# Stepwise substitutions in a minibinder against an Ig-like domain-containing protein

The target was an Ig-like domain-containing protein from Eubacteriales.

Target sequence: MPPLSVDRNPQDSEAPKTQPPNFLPDKDKAHALGFTKTPGTNLVSSTTVVPCQNKLTYIWFNSGRTLWAKPIQINQNNIVCWVWINSKWISQTINLKDIDTFICEWF

Starting binder: SEEEEDDEEDERLFQKMMRSFSKALTDFYENNGLPADPEEVQAAYDEQRPHAREYVKEIRRERRKKS

Folding the sequences together gives this model.
């Protein structure tokens, strides 16, 4: 029985085992680190999100909504993530066009 | 000197970050079935490099607050 499939193969079928932090990340720090829209565009580039694959990530949406997520698969226009909603990790696809700013640990 | 040791550690961390980014970028192109155009790859590196430098500075700041 491979309970480690969640730990070794970061495919979109694996939910995080722990809840996210209780603190609120610093949006200005995220901007300084370049985790935001590409200069000259109104869009977050998929390559800008690349360092956050399989990392705990906090996301600020254009709507003002925020959430903790774990990006699992990065596509050209969206990311498949585990998202923390109502004290549960829920699998969702997030459109990059909806993201304003994000932050994760680079490694 | 203490300053020289910090700079060497910062450079090692920076290089490790850029190697990690390079691998993840390669995986991104492969996962999406995209040819890795050298000019697009170079532009991605050039855009990300100053952010990695800033990230290293933030790590050093965090370590100072803890010590």

Nothing was measured at the bench: all structures and all effects on binding are a model's predictions.

## Step 1: E54W/Y55M

With E54W/Y55M, predicted binding deteriorated versus the starting design, which remained the current lead. In the binder's second helix, Glu54 and Tyr55 had both rested against target Leu33. Tyr55 had also touched target Glu105 and Trp106 and hydrogen-bonded to the Trp106 backbone. The variant had no reliable bound pose, so either the added bulk at 54 or the lost ring at 55 could have been responsible.

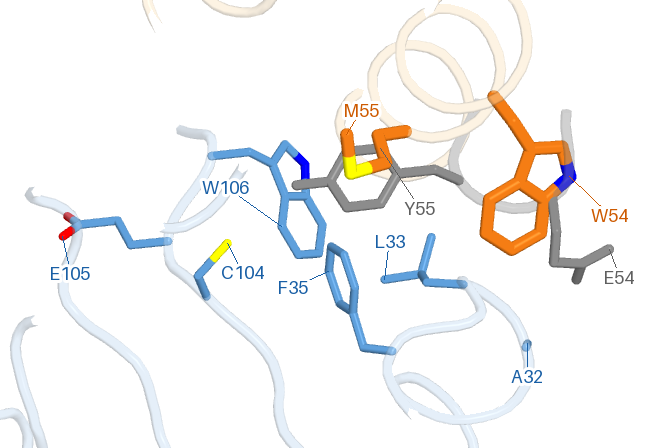
E54W/Y55M near target Leu33, Glu105 and Trp106, with old side chains in gray, new ones in orange and target residues in blue. Each close-up shows one of several predicted models, with close polar atoms joined by dashes; the description keeps to bonds found in a majority of the models.

## Step 2: F28L/E47K

Consider F28L/E47K, which lowered predicted affinity relative to the current lead. Binder Phe28, in the first helix, had lain against target Ser46, Val50, Ile74, Asn75 and Gln76, whereas binder Glu47 had only grazed the target. The variant could not be placed with confidence. Leucine may have covered that broad patch less well than a ring, though the charge reversal was not tested separately.

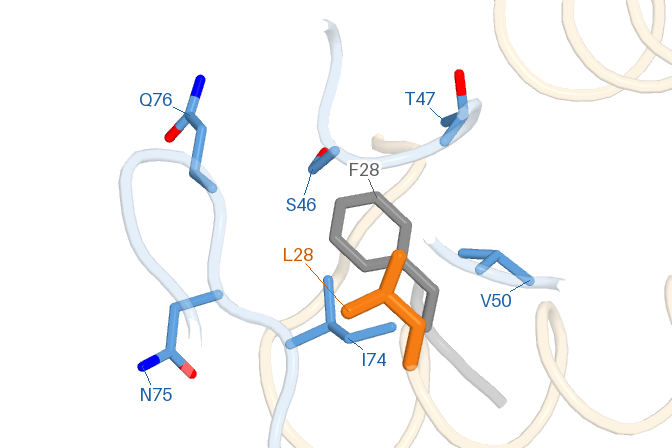
F28L beside target Ser46, Val50, Ile74, Asn75 and Gln76.

## Step 3: M17Y

In our computational screen, M17Y was predicted to weaken binding. Met17, in the binder's first helix, had packed against target Trp106 and Phe107 and made a backbone hydrogen bond with Trp106. Tyrosine gave no dependable pose, perhaps because a rigid ring could not settle against these aromatics as flexible methionine had.

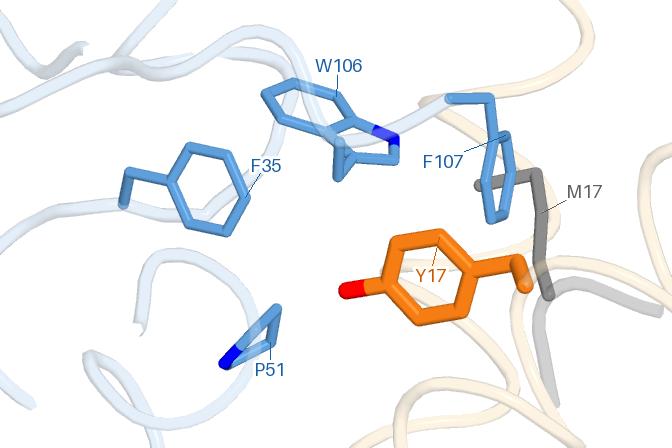
M17Y next to target Trp106 and Phe107.

## Step 4: K16R/F28L/P50A

The sequence containing K16R/F28L/P50A was predicted to bind more loosely than the current lead. Binder Lys16 had leaned on target Phe107, and binder Pro50 had made no lasting contact. The pose was again uncertain. Both variants carrying F28L had now fared worse, which cast suspicion on the loss of that ring without isolating it.

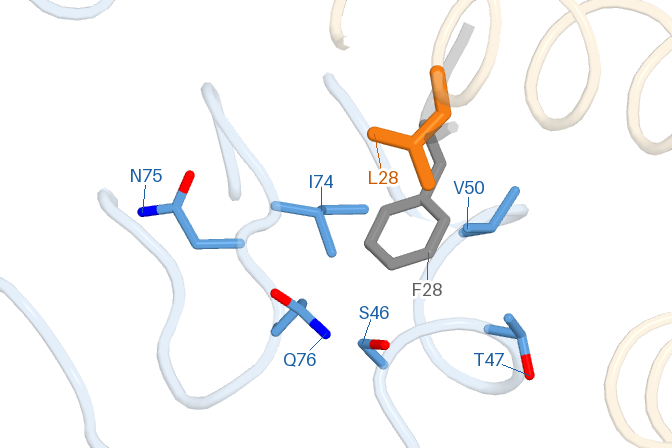
F28L near target Ser46, Val50 and Ile74, with the variant overlaid on the earlier design's pose.

## Step 5: A24I

With A24I, modelled binding deteriorated. Ala24, in the binder's first helix, had sat against target Val50, and no convincing complex emerged with isoleucine there. The likely inference was that the helix passed too close to the target to admit a larger, branched side chain.

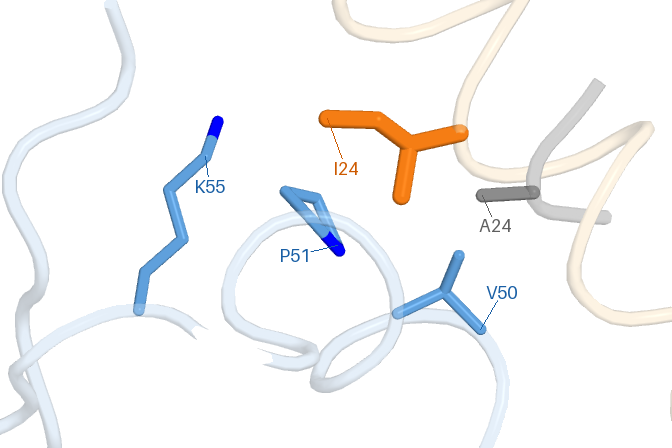
A24I facing target Val50 and Pro51.

## Step 6: D27Q

Consider D27Q, which raised predicted affinity and gave a new current lead. Neither aspartate nor glutamine at this first-helix position held a steady contact with the target, so the contacts did not explain the gain. Glutamine suits helices better than aspartate and removes a negative charge, either of which might have helped indirectly.

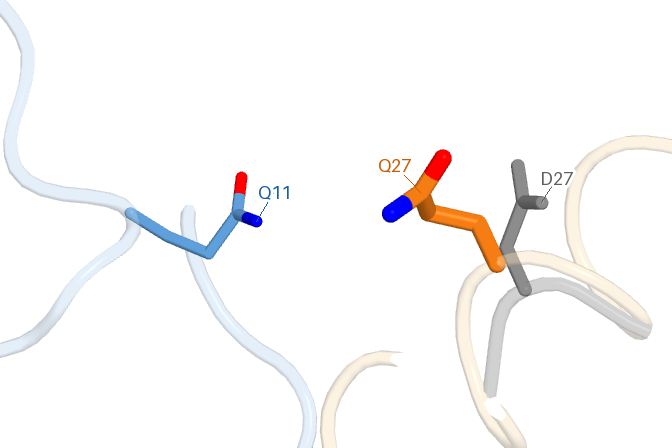
D27Q, shown with target Gln11.

## Step 7: Q48L/K65A/K66A

Q48L/K65A/K66A was predicted to leave binding about unchanged, and was not carried forward. In the binder's second helix, Gln48 had touched target Trp106, while Leu48 met target Thr47 and Pro51 instead. Positions 65 and 66 stayed off the interface.

Elsewhere, binder Glu47 gained a hydrogen bond to target Ser45, but binder Met17 lost its backbone hydrogen bond, and binder Phe28 and Leu34 each lost some packing. Gains and losses apparently cancelled.

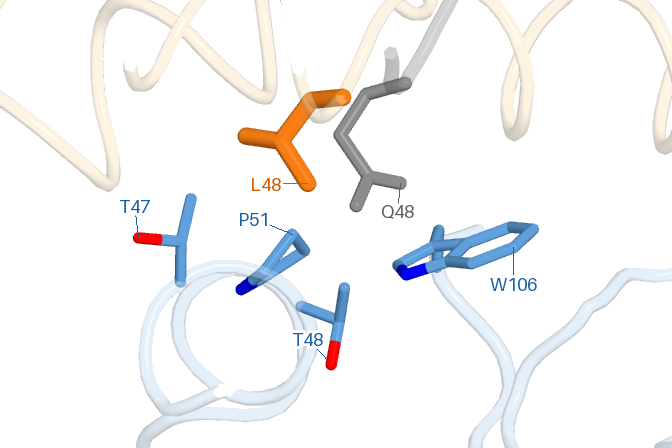
Q48L among target Thr47, Thr48, Pro51 and Trp106.

## Step 8: E54A/Y55R

The sequence containing E54A/Y55R bound more loosely in the prediction. In the current lead, binder Glu54 had touched target Leu33, and binder Tyr55 had packed against target Leu33, Phe35, Glu105 and Trp106 while hydrogen-bonding to the backbones of Cys104 and Trp106. The variant had no trustworthy pose. Shortening one side chain and removing the neighboring ring may together have left too little nonpolar packing.

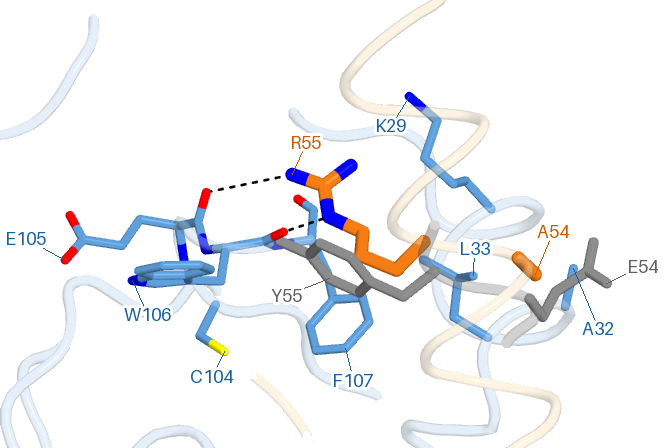
E54A/Y55R near target Leu33, Cys104, Glu105 and Trp106.

## Step 9: F21Y

With F21Y, predicted binding improved, and the variant became the current lead. Phe21, in the binder's first helix, had packed against target Val50, Pro51 and Trp106. Tyrosine kept all three contacts and added a hydrogen bond to the backbone of target Thr47. Binder Gln48 also traded its Trp106 contact for a hydrogen bond to target Thr48, while binder His51 and Tyr55 each lost an interaction.

The hydroxyl probably accounted for the gain, since it supplied a polar anchor without sacrificing the ring.

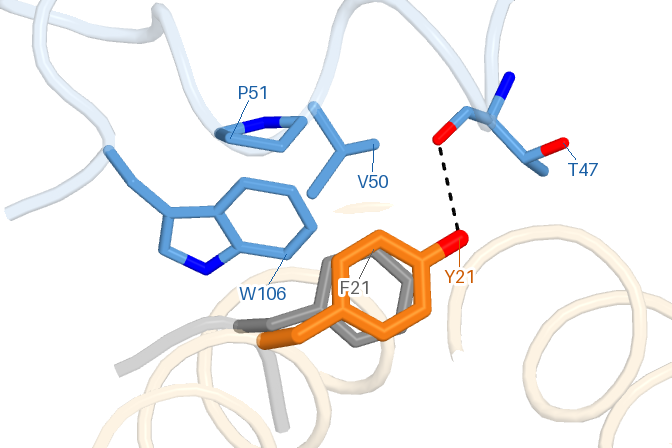
F21Y against target Thr47, Val50, Pro51 and Trp106.

## Step 10: Y55R

Consider Y55R alone, which sharply lowered predicted affinity. Binder Arg55 retained tyrosine's contact with target Leu33 and its hydrogen bond to the Trp106 backbone, but no longer packed against Glu105 or Trp106. Binder Met17 and Gln48 lost hydrogen bonds, and new contacts from binder His51 and Glu54 evidently did not compensate. In this setting, arginine seemed to give up the ring's packing without finding a charged partner.

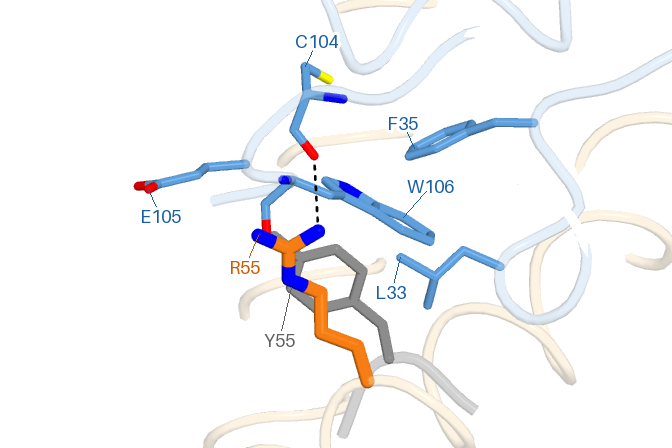
Y55R beside target Leu33, Glu105 and Trp106.

## Step 11: E47D/A52I/E58A

In our screen, E47D/A52I/E58A was predicted to weaken binding greatly. All three positions lay in the binder's second helix. Asp47 lost the faint contacts of Glu47, Ile52 put more bulk against target Trp106, and Ala58 could not keep the salt bridge from Glu58 to target Lys29. Binder Lys16 also left target Phe107, and binder Met17 and Gln48 lost hydrogen bonds. Crowding and the missing charge pair were both plausible causes.

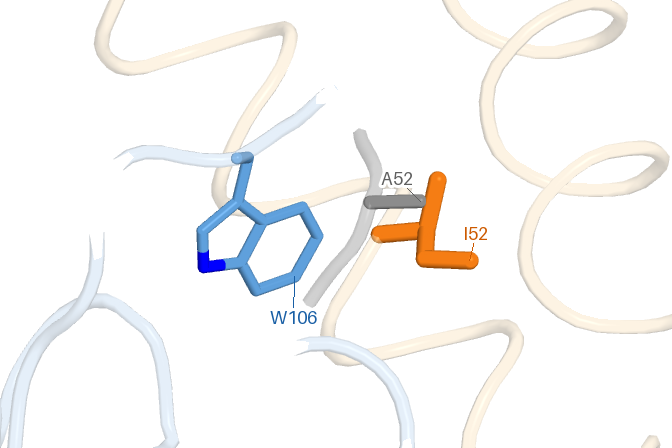
A52I against target Trp106.

## Step 12: M17K/L34H

The sequence containing M17K/L34H was predicted to bind far more loosely. Binder Lys17 merely brushed target Glu105 and Trp106, where methionine had packed against Trp106 and Phe107. In the binder's loop, His34 lost leucine's contact with target Gln76. The pose shifted, and binder Tyr21 lost its hold on target Thr47 and Val50. Making two nonpolar contacts polar probably loosened both ends of the interface, though their separate effects were unknown.

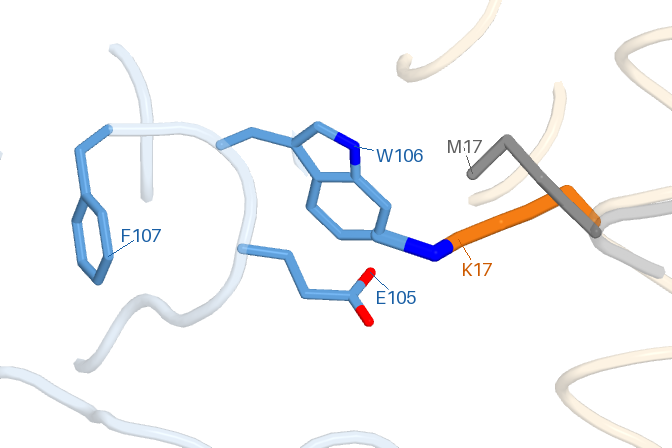
M17K near target Glu105, Trp106 and Phe107.

## Step 13: A24G/E30R

With A24G/E30R, computed binding improved, and both substitutions entered the current lead. Binder Gly24 only grazed target Val50, as alanine had in the preceding lead, and position 30 made no stable contact before or after. However, binder Phe28 and Ala44 both gained packing against target Thr47.

Glycine may have let the first helix settle closer, consistent with the result for A24I. The charge reversal at 30 could equally have contributed.

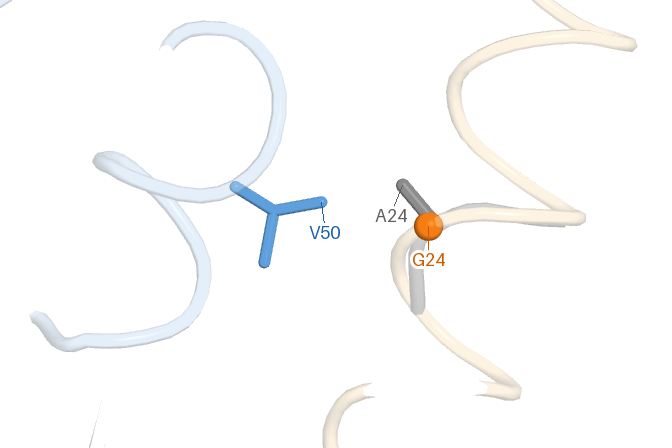
A24G opposite target Val50.

## Step 14: H51A

Consider H51A, which lowered the expected affinity. His51, in the binder's second helix, had covered target Leu33 and Gly34. Alanine touched target Trp106 instead and left that patch behind, suggesting that a methyl group was too short to replace the imidazole ring.

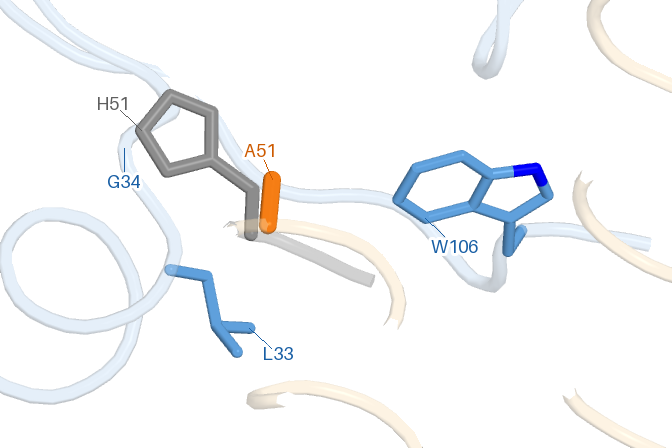
H51A near target Leu33, Gly34 and Trp106.

## Step 15: Y21F/Q27D/P50A

Y21F/Q27D/P50A was predicted to weaken binding greatly, and no reliable pose was found. It removed the hydroxyl that had linked binder Tyr21 to the backbone of target Thr47, while binder positions 27 and 50 had held no steady contacts. The result fitted the reversal of two earlier gains, although P50A may have added to it.

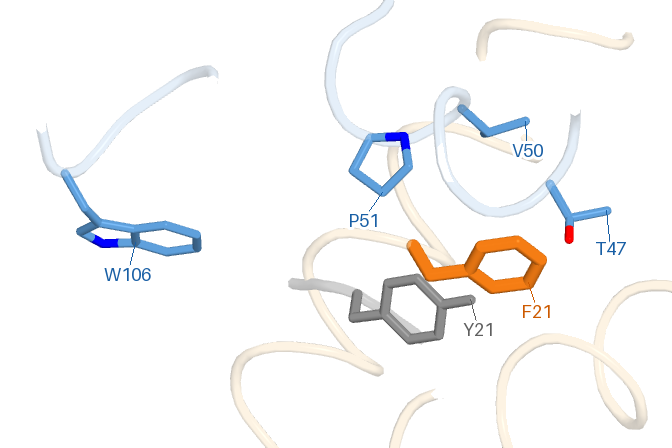
Y21F beside target Thr47, Val50, Pro51 and Trp106.

## Step 16: A52V

The sequence containing A52V bound much more loosely in the model. Binder Val52 still touched target Trp106, as alanine had, but binder Met17 lost its backbone hydrogen bond to that residue. That bond had also disappeared in step 7 at no net cost, so crowding of the tryptophan was the likelier explanation. This isolated substitution also made Ile52 a stronger suspect in step 11.

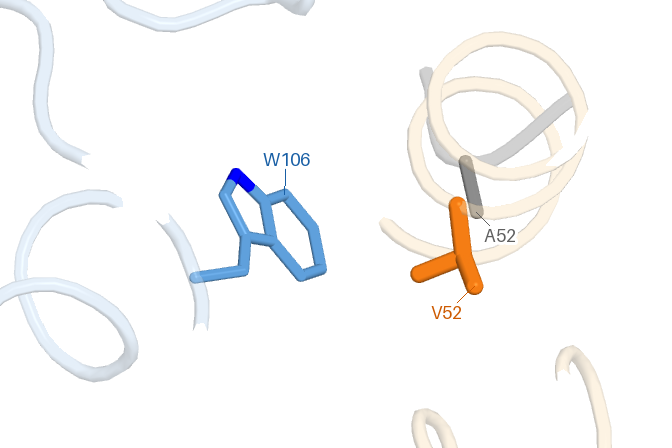
A52V against target Trp106.

## Step 17: E54V/Y55R/S67Q

With E54V/Y55R/S67Q, predicted binding improved, and the variant became the current lead. Binder Val54 packed against target Ala32 and Leu33, which glutamate had only skimmed. Binder Arg55 kept tyrosine's packing on Leu33 and Trp106 and its hydrogen bond to the Trp106 backbone, and formed a salt bridge with target Glu105. Gln67, at the binder's tail, stayed clear of the target. Binder Ser20 gained contact with target Phe107, while Met17 lost its backbone hydrogen bond and Tyr21 its Trp106 contact.

Arginine had fared worse beside alanine or glutamate at 54, so its value seemed to depend on context. Valine may have supplied the packing that positioned it, but the lead had also acquired A24G/E30R since those steps, and no variant separated these effects.

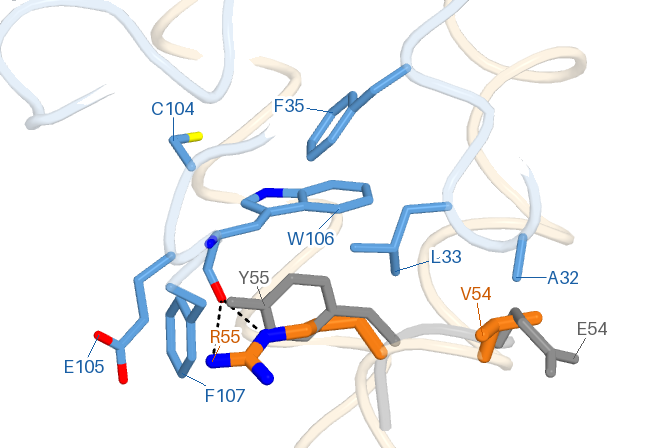
E54V/Y55R against target Ala32, Leu33, Glu105 and Trp106.

## The resulting design

The best design carried F21Y/A24G/D27Q/E30R/E54V/Y55R/S67Q. It was predicted to bind far better than the starting binder, with a confidently modelled interface.

Final binder: SEEEEDDEEDERLFQKMMRSYSKGLTQFYRNNGLPADPEEVQAAYDEQRPHARVRVKEIRRERRKKQ

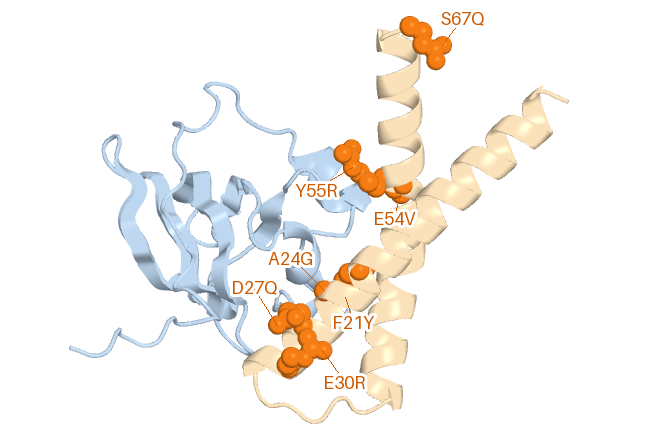
The final complex, with the target in pale blue, the binder in pale orange and side chains that differ from the start as orange spheres.

## What the predictions favored against this target

Around target Trp106 and Phe107, the predictions favored flexible, nonpolar Met17 and small Ala52 on the binder, with Leu13, Lys16 and Ser20 flanking Phe107. They disfavored tyrosine at 17 and branched bulk at 52, and probably lysine at 17 as well.

Along the target stretch from Ser46 to Pro51, they favored binder Tyr21 for its ring and hydroxyl, a very small residue at 24, and probably an aromatic at 28. Binder Asn32 and Leu34 extended this edge to target Ile74 and Gln76. Away from direct contact, glutamine was preferred to aspartate at binder position 27.

Near target Leu33, they favored keeping binder His51 and pairing nonpolar Val54 with Arg55, which reached target Glu105. Arginine was favored only in that final combination, and tyrosine was otherwise the safer choice at 55. Binder Glu62 remained close to the like charge of target Glu105, a possible repulsion that no step tested.